# Mutating a nanobody against a Bermanella Hpt domain

The target was an Hpt domain protein from Bermanella: MSSIDQHQMSELKEIMEDDFQDLIDTYLRDTERKLSDIQQALDAGDSQKVGELAHSLKGASANICALPLSELCATLERQGKSNDLQSSPQILQSIQTEYQSVKTALNQL

The starting nanobody, numbered sequentially like the target, was: QVQLVESGGALVQPGGSLRLSCAASGFTSPIYRLRWYRQAPGKEREWVAGMFYVFGSISYEDSVKGRFTISRDDARNTVYLQMNSLKPEDTAVYYCNVRSLGLYWGQGTQVTVSS

Here is the predicted structure of the unmutated complex.
């Protein structure tokens, strides 16, 4: 499955017109900050914060047509809400890997 | 029919506060982002603050950071600009601007900061 749904992205680009590049730049900047914040929350064992940040990143990723990344964030969100972070380091690693694929795809638009 | 209506502009003393509203109605397509602009007499319209609805991201022009705050009420389809510590240089007509299917502007609301 592609990291970015290209049909949905093509529609988004048409809708956003001159705003499209700002949309992409904002997503990339905000996501890199959120990934750092998630790592810090995970290191502190703050499961509520992990859940909140994952929820935010899940929504942002879906809105940029990055559904595989959004699904990984949904998994991390559930772990945070369940106060069960045992496998959260592995999920965060998968999120970071998928984010790099998303970033590469967004930079090629 | 699509409408954006700004309100809340007034005459206020330096150091005072105002809250502007931008009420959106008639949109049948999603709103992707909203920005506040302002235009002082004889000057170009300048960006003040903005929000991408799709991310919840908020940003501010440097001269208003820490003084102005965007918030929203989705139930009323309204975005607010809380303006604190107002200065004479904040005097302008304030406009909201929305990207949806198309680009839409409100009519503006006058803010005057004067002793």
């Amino acid at each position: 499955m592609s990291s970015i749904d290209q049909h949905q992205m093509s529609e988004l680009k048409e809708i956003m017109e001159d705003d499209f590049q700002d949309l992409i730049d904002t997503y990339l900047r905000d996501t890199e900050r959120k990934l750092s914040d998630i790592q810090q929350a995970l290191d502190a064992g703050d499961s509520q914060k992990v859940g909140e940040l994952a929820h935010s990143l899940k929504g942002a990723s879906a809105n940029i047509c990055a559904l595989p990344l959004s699904e990984l964030c949904a998994t991390l969100e559930r772990q945070g809400k369940s106060n069960d972070l045992q496998s959260s380091p592995q999920i965060l690693q998968s999120i970071q890997t998928e984010y790099q694929s998303v970033k590469t795809a967004l930079n090629q638009l | 029919q699509v409408q954006l209506v700004e309100s809340g502009g007034a005459l206020v003393q330096p150091g005072g506060s105002l809250r502007l509203s931008c009420a959106a109605s008639g949109f049948t397509s999603p709103i992707y982002r909203l920005r506040w602009y302002r235009q002082a007499p004889g000057k170009e319209r300048e960006w003040v603050a903005g929000m991408f609805y799709v991310f919840g991201s908020i940003s501010y022009e440097d001269s208003v950071k820490g003084r102005f705050t965007i918030s929203r009420d989705d139930a009323r389809n309204t975005v607010y600009l809380q303006m604190n510590s107002l200065k004479p240089e904040d005097t302008a007509v304030y406009y909201c601007n929305v990207r949806s299917l198309g680009l839409y502007w409100g009519q503006g609301t006058q803010v005057t900061v004067s002793s």

All structures and effects on binding here were computed, not measured.

1. With R33→H, F52→N and F55→Y together, predicted binding weakened sharply. In the starting binder, R33 formed a salt bridge with the target's D19, while F52 and F55 covered a helical patch around target L23 and T26. The mutant could not be placed reliably on the target, and no one mutation could be singled out.

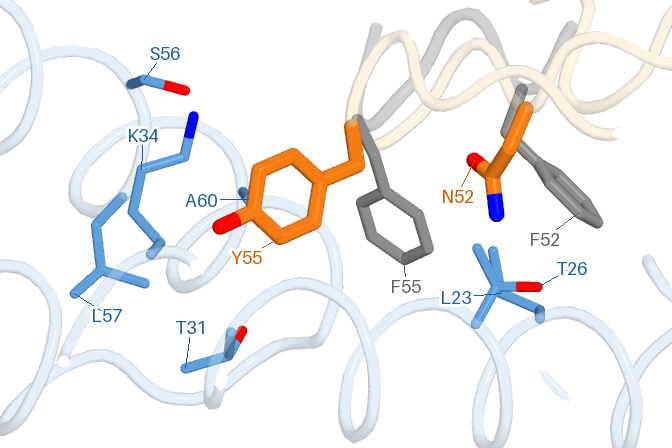
F55→Y and F52→N near target L23, T26 and A60, with old side chains in gray, new ones in orange and target residues in blue. Dashes in these pictures mark polar contacts in a single prediction; only those that persist from model to model count as bonds in the text.

2. Introduced into the binder, L101→R improved the predicted affinity. This CDR3 position lay against the target's I15 both before and after, so the contacts did not explain the gain, though a positive charge may have suited the acidic surroundings. The mutant became the working design.

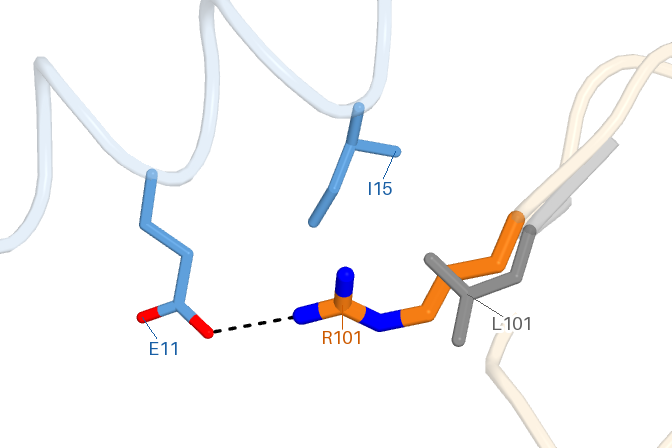
L101→R beside target E11 and I15.

3. Following Y32→L, the binder was predicted to bind more weakly. The tyrosine in CDR1 had spread across the target's L12, I15 and M16, whereas leucine reached only M16. The smaller side chain probably left part of this hydrophobic patch uncovered, and Y32 stayed.

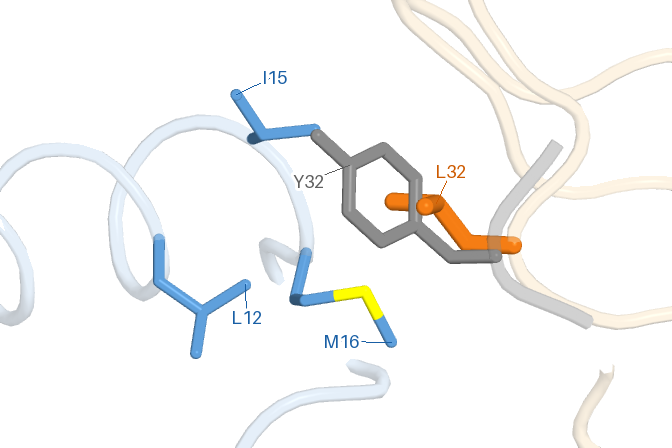
Y32→L with target L12, I15 and M16.

4. Computed binding strength for the V54→I mutant seemed level with the working design. Isoleucine preserved this CDR2 position's packing and backbone hydrogen bond with the target's N63, and also reached target L23. The added contact brought no clear benefit, so the mutation was set aside.

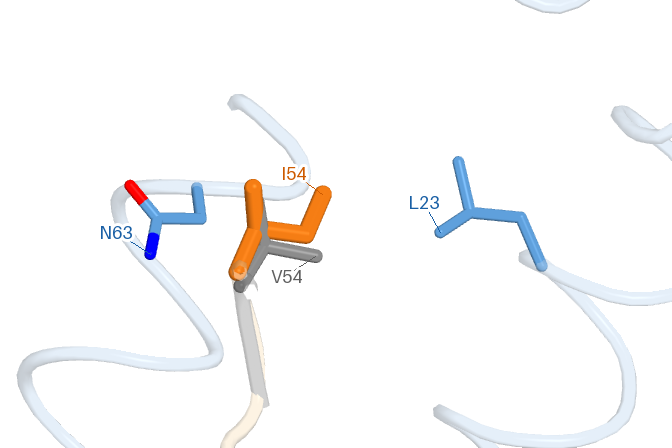
V54→I with target L23 and N63.

5. The combination of R35→P, V54→L and F55→Y was a large loss for predicted binding, and gave no dependable structure of the complex. Proline removed the charge that had paired with the target's D19 and D22, and may have distorted a framework strand. The two CDR2 mutations, at positions facing target N63 and L23, could also have contributed.

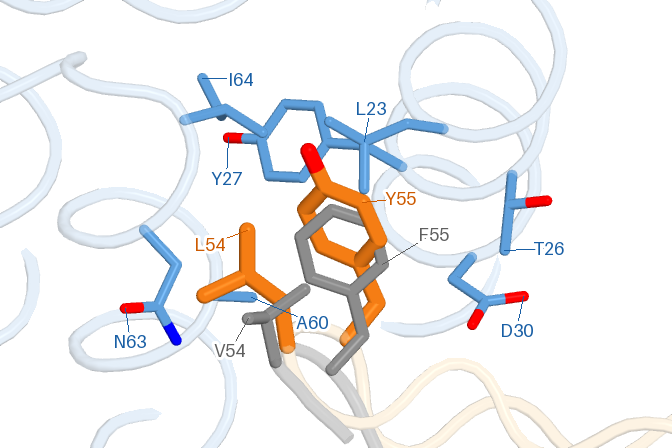
F55→Y and V54→L laid onto the earlier design's pose, near target L23, Y27, A60 and N63.

6. With R99→Q, predicted binding fell steeply, and the binder's position became uncertain. From CDR3, the arginine had formed salt bridges with the target's E17 and D19 and a hydrogen bond to the backbone of target M16. Glutamine can donate hydrogen bonds but is shorter and uncharged, so this acidic loop probably needed arginine's reach and charge. R99 was retained.

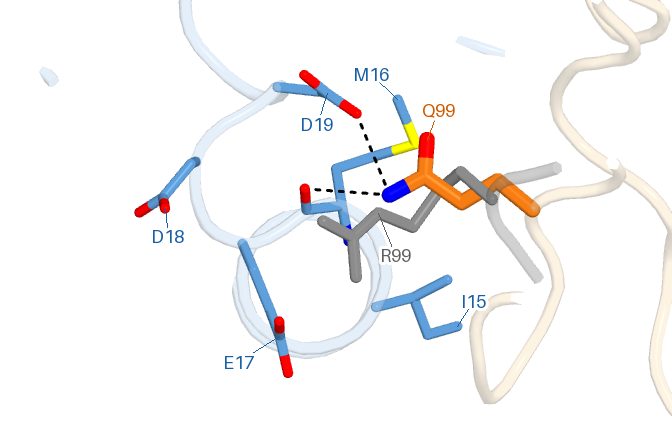
R99→Q beside target M16, E17 and D19.

7. F55→L gave the binder a higher predicted affinity. Phenylalanine had rested on the target's L23, Y27, A60 and I64. Leucine gave up I64 but touched T26, and the binder's F52 now reached target M16 as well. A more compact hydrophobic side chain may have let CDR2 settle better against the helices. L55 joined R101 in the working design.

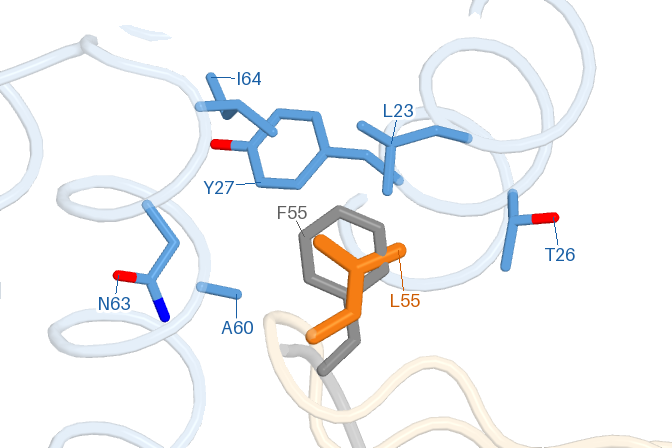
F55→L among target L23, T26, Y27, A60 and I64.

8. Following S29→Y, the binder was expected to bind about as strongly as before. Neither serine nor tyrosine at this CDR1 position made lasting contact with the target, which fit the lack of effect. The working design was unchanged.

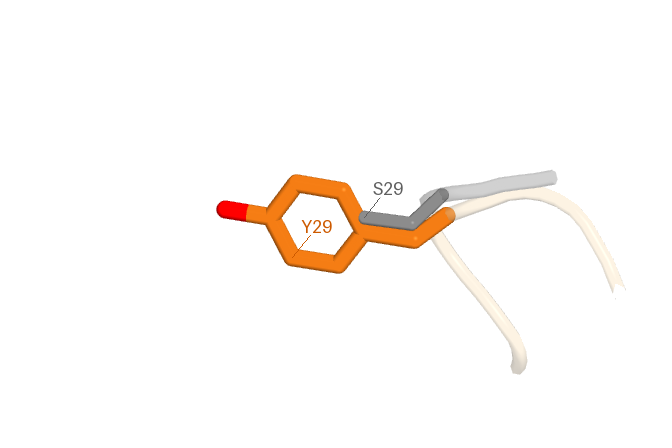
S29→Y, with no target residue close enough to be drawn.

9. Predicted binding for the R33→F mutant was weaker than for the working design, which kept R33. Phenylalanine traded the salt bridge to the target's D19 for packing against target M16, D19 and L23, while the binder's F52 lost touch with M16, D22 and L23. The new ring appeared to compete with F52, and it offered the aspartate no charged partner.

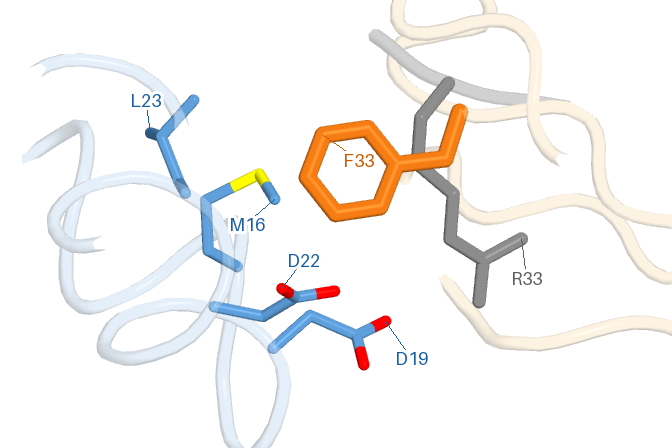
R33→F with target M16, D19, D22 and L23.

10. F52→P was a heavy loss for computed binding and was dropped. The ring had spanned the target's M16, D22, L23 and T26, but proline held none of them, and the binder's L55 also came away from T26. Besides removing a broad packing surface, proline may have bent CDR2 out of shape.

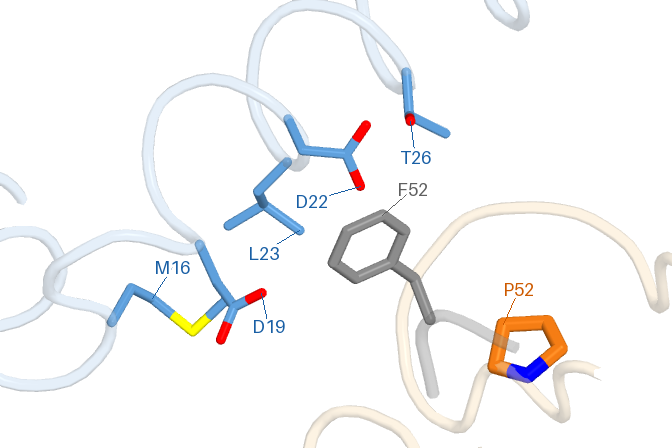
F52→P with target M16, D22, L23 and T26.

11. With S29→Y, Y32→L and G56→N together, predicted binding held roughly steady, and none was adopted. The binder's L32 touched the target's I15 and M16 but not L12, Y29 now leaned on I15, and N56 stayed clear of the target. Y29 might have offset the loss seen earlier with Y32→L alone, but N56 and the intervening F55→L left that uncertain.

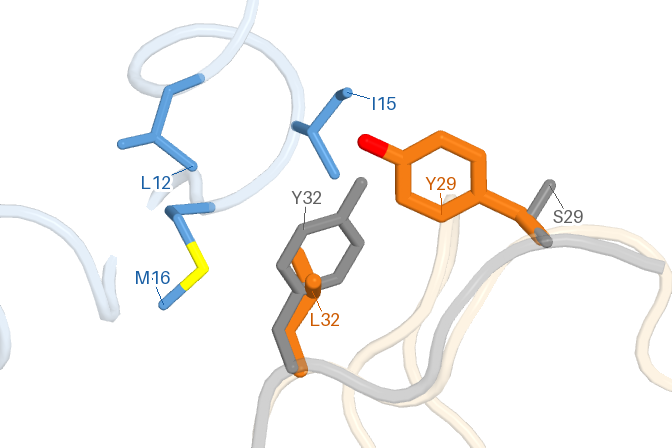
Y32→L and S29→Y near target L12, I15 and M16.

12. L55→A severely compromised the predicted affinity. Leucine had nestled among the target's L23, T26, Y27 and A60, whereas alanine only grazed target D30, K34 and A60. Going from phenylalanine to leucine had helped, but a methyl group was apparently too little to fill this site. L55 stayed.

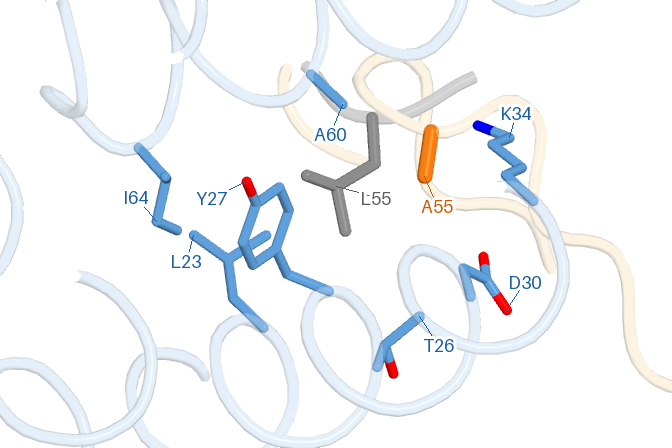
L55→A with target L23, T26, Y27, D30, K34 and A60.

13. Following Y32→F, R33→K and S57→D, the binder was predicted to bind far more weakly, and the set was discarded. F32 kept the tyrosine's hydrophobic contacts. K33 paired with the target's D22 instead of D19, while the binder's R35 lost D22 and its F52 lost M16. In CDR2, D57 replaced a hydrogen bond to target D30 with a close approach of like charges. Repulsion and rearranged salt bridges were both plausible causes, though neither was isolated.

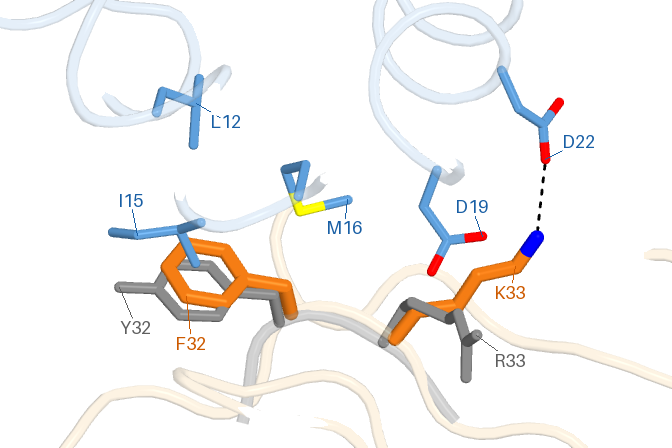
Y32→F and R33→K with target L12, I15, M16, D19 and D22.

14. Computed binding for the mutant carrying R35→A, F52→L and V54→S was far below the working design, with no trustworthy placement on the target. These mutations removed the charge facing target D19 and D22, the ring over L23 and T26, and the hydrophobic side chain beside N63. Their separate costs could not be told apart.

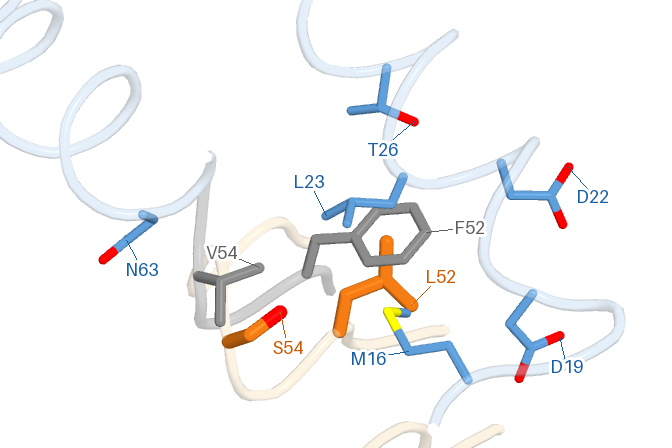
F52→L and V54→S with target M16, D22, L23, T26 and N63.

15. Together, S29→Y, Y53→L and V54→I were a gain for predicted binding. I54 again added the target's L23 to its hold on N63, while positions 29 and 53 made no persistent target contact before or after. S29→Y and V54→I had each been neutral in earlier designs and Y53→L was never tried alone, so the source of the gain was unclear. All three entered the working design.

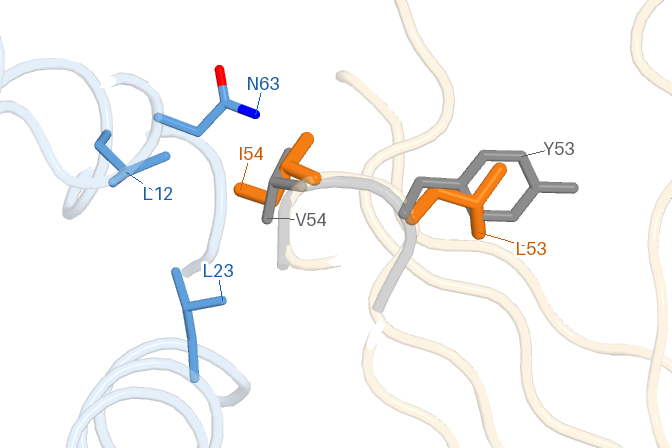
V54→I and Y53→L near target L12, L23 and N63.

16. With F52→Y, predicted binding stayed about the same. Tyrosine kept the ring's packing on the target's M16, D22, L23 and T26 and added a hydrogen bond to D22. That bond may only have repaid the cost of taking the hydroxyl out of water. F52 remained.

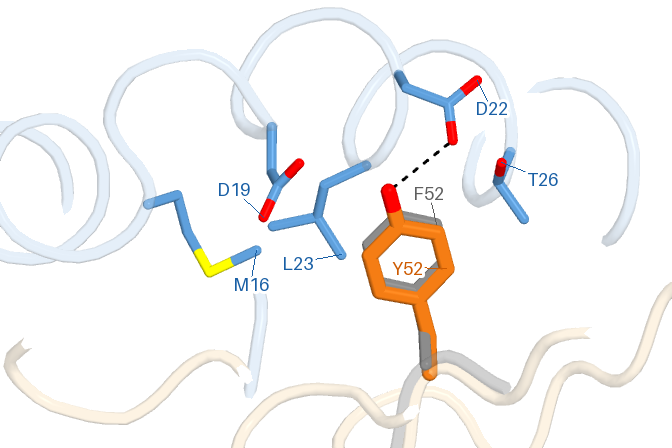
F52→Y with target M16, D22, L23 and T26.

17. Introduced on its own, G56→N left the predicted affinity essentially unchanged. Neither residue engaged the target in a sustained way, and CDR2 seemed to tolerate a side chain here without profiting from it. The mutation was not kept.

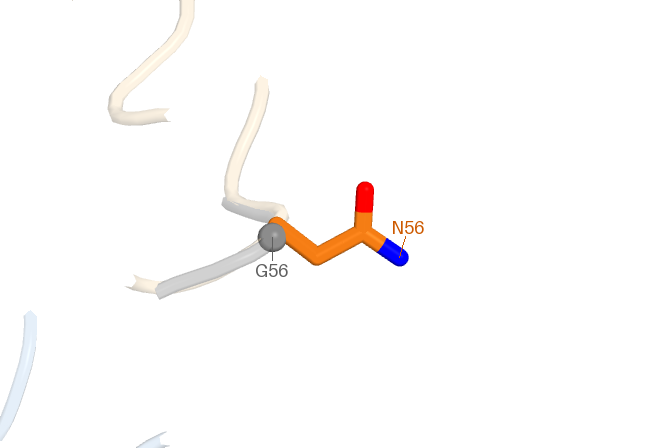
G56→N, with no target residue near enough to be drawn.

The best design overall was mutant 15, which carried S29→Y, Y53→L, V54→I, F55→L and L101→R. It was predicted to bind far better than the starting nanobody, with a confidently modelled interface in which R101 also formed a salt bridge to the target's E11.

Its sequence was: QVQLVESGGALVQPGGSLRLSCAASGFTYPIYRLRWYRQAPGKEREWVAGMFLILGSISYEDSVKGRFTISRDDARNTVYLQMNSLKPEDTAVYYCNVRSRGLYWGQGTQVTVSS

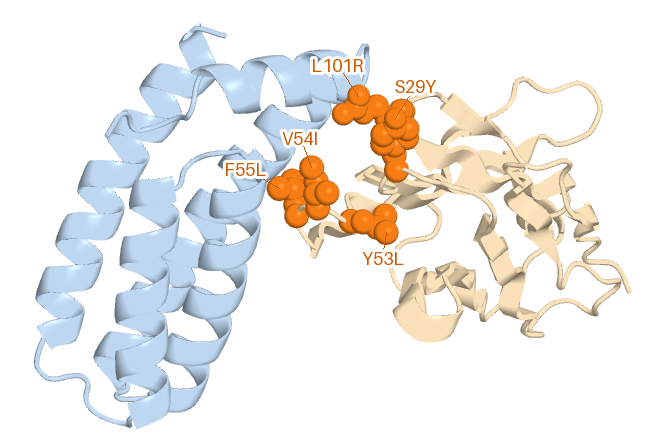
The final complex, with the target in pale blue, the binder in pale orange and side chains that differ from the start as orange spheres.

For this target, the predictions favored positive charge against the acidic residues. The binder's R99 paired with target E17 and D19, R33 with D19, R35 with D19 and D22, and R101 with E11. The evidence was clearest at positions 99, 33 and 101, since R35 was only replaced alongside other mutations.

They also favored well-fitted hydrophobic side chains on the helices: an aromatic ring at binder position 32 over target L12, I15 and M16, phenylalanine or tyrosine at 52 over M16, D22, L23 and T26, and leucine at 55 among L23, T26, Y27 and A60. Valine or isoleucine served at 54, whose backbone bonded to target N63, and serine at 57 supplied a hydrogen bond to target D30. Binder positions 29 and 56 tolerated the changes tried.

The predictions argued against neutralizing R33 or R99, putting proline at 52, shrinking 55 to alanine and, less firmly, using leucine at 32 or placing an acid at 57 opposite the target's D30.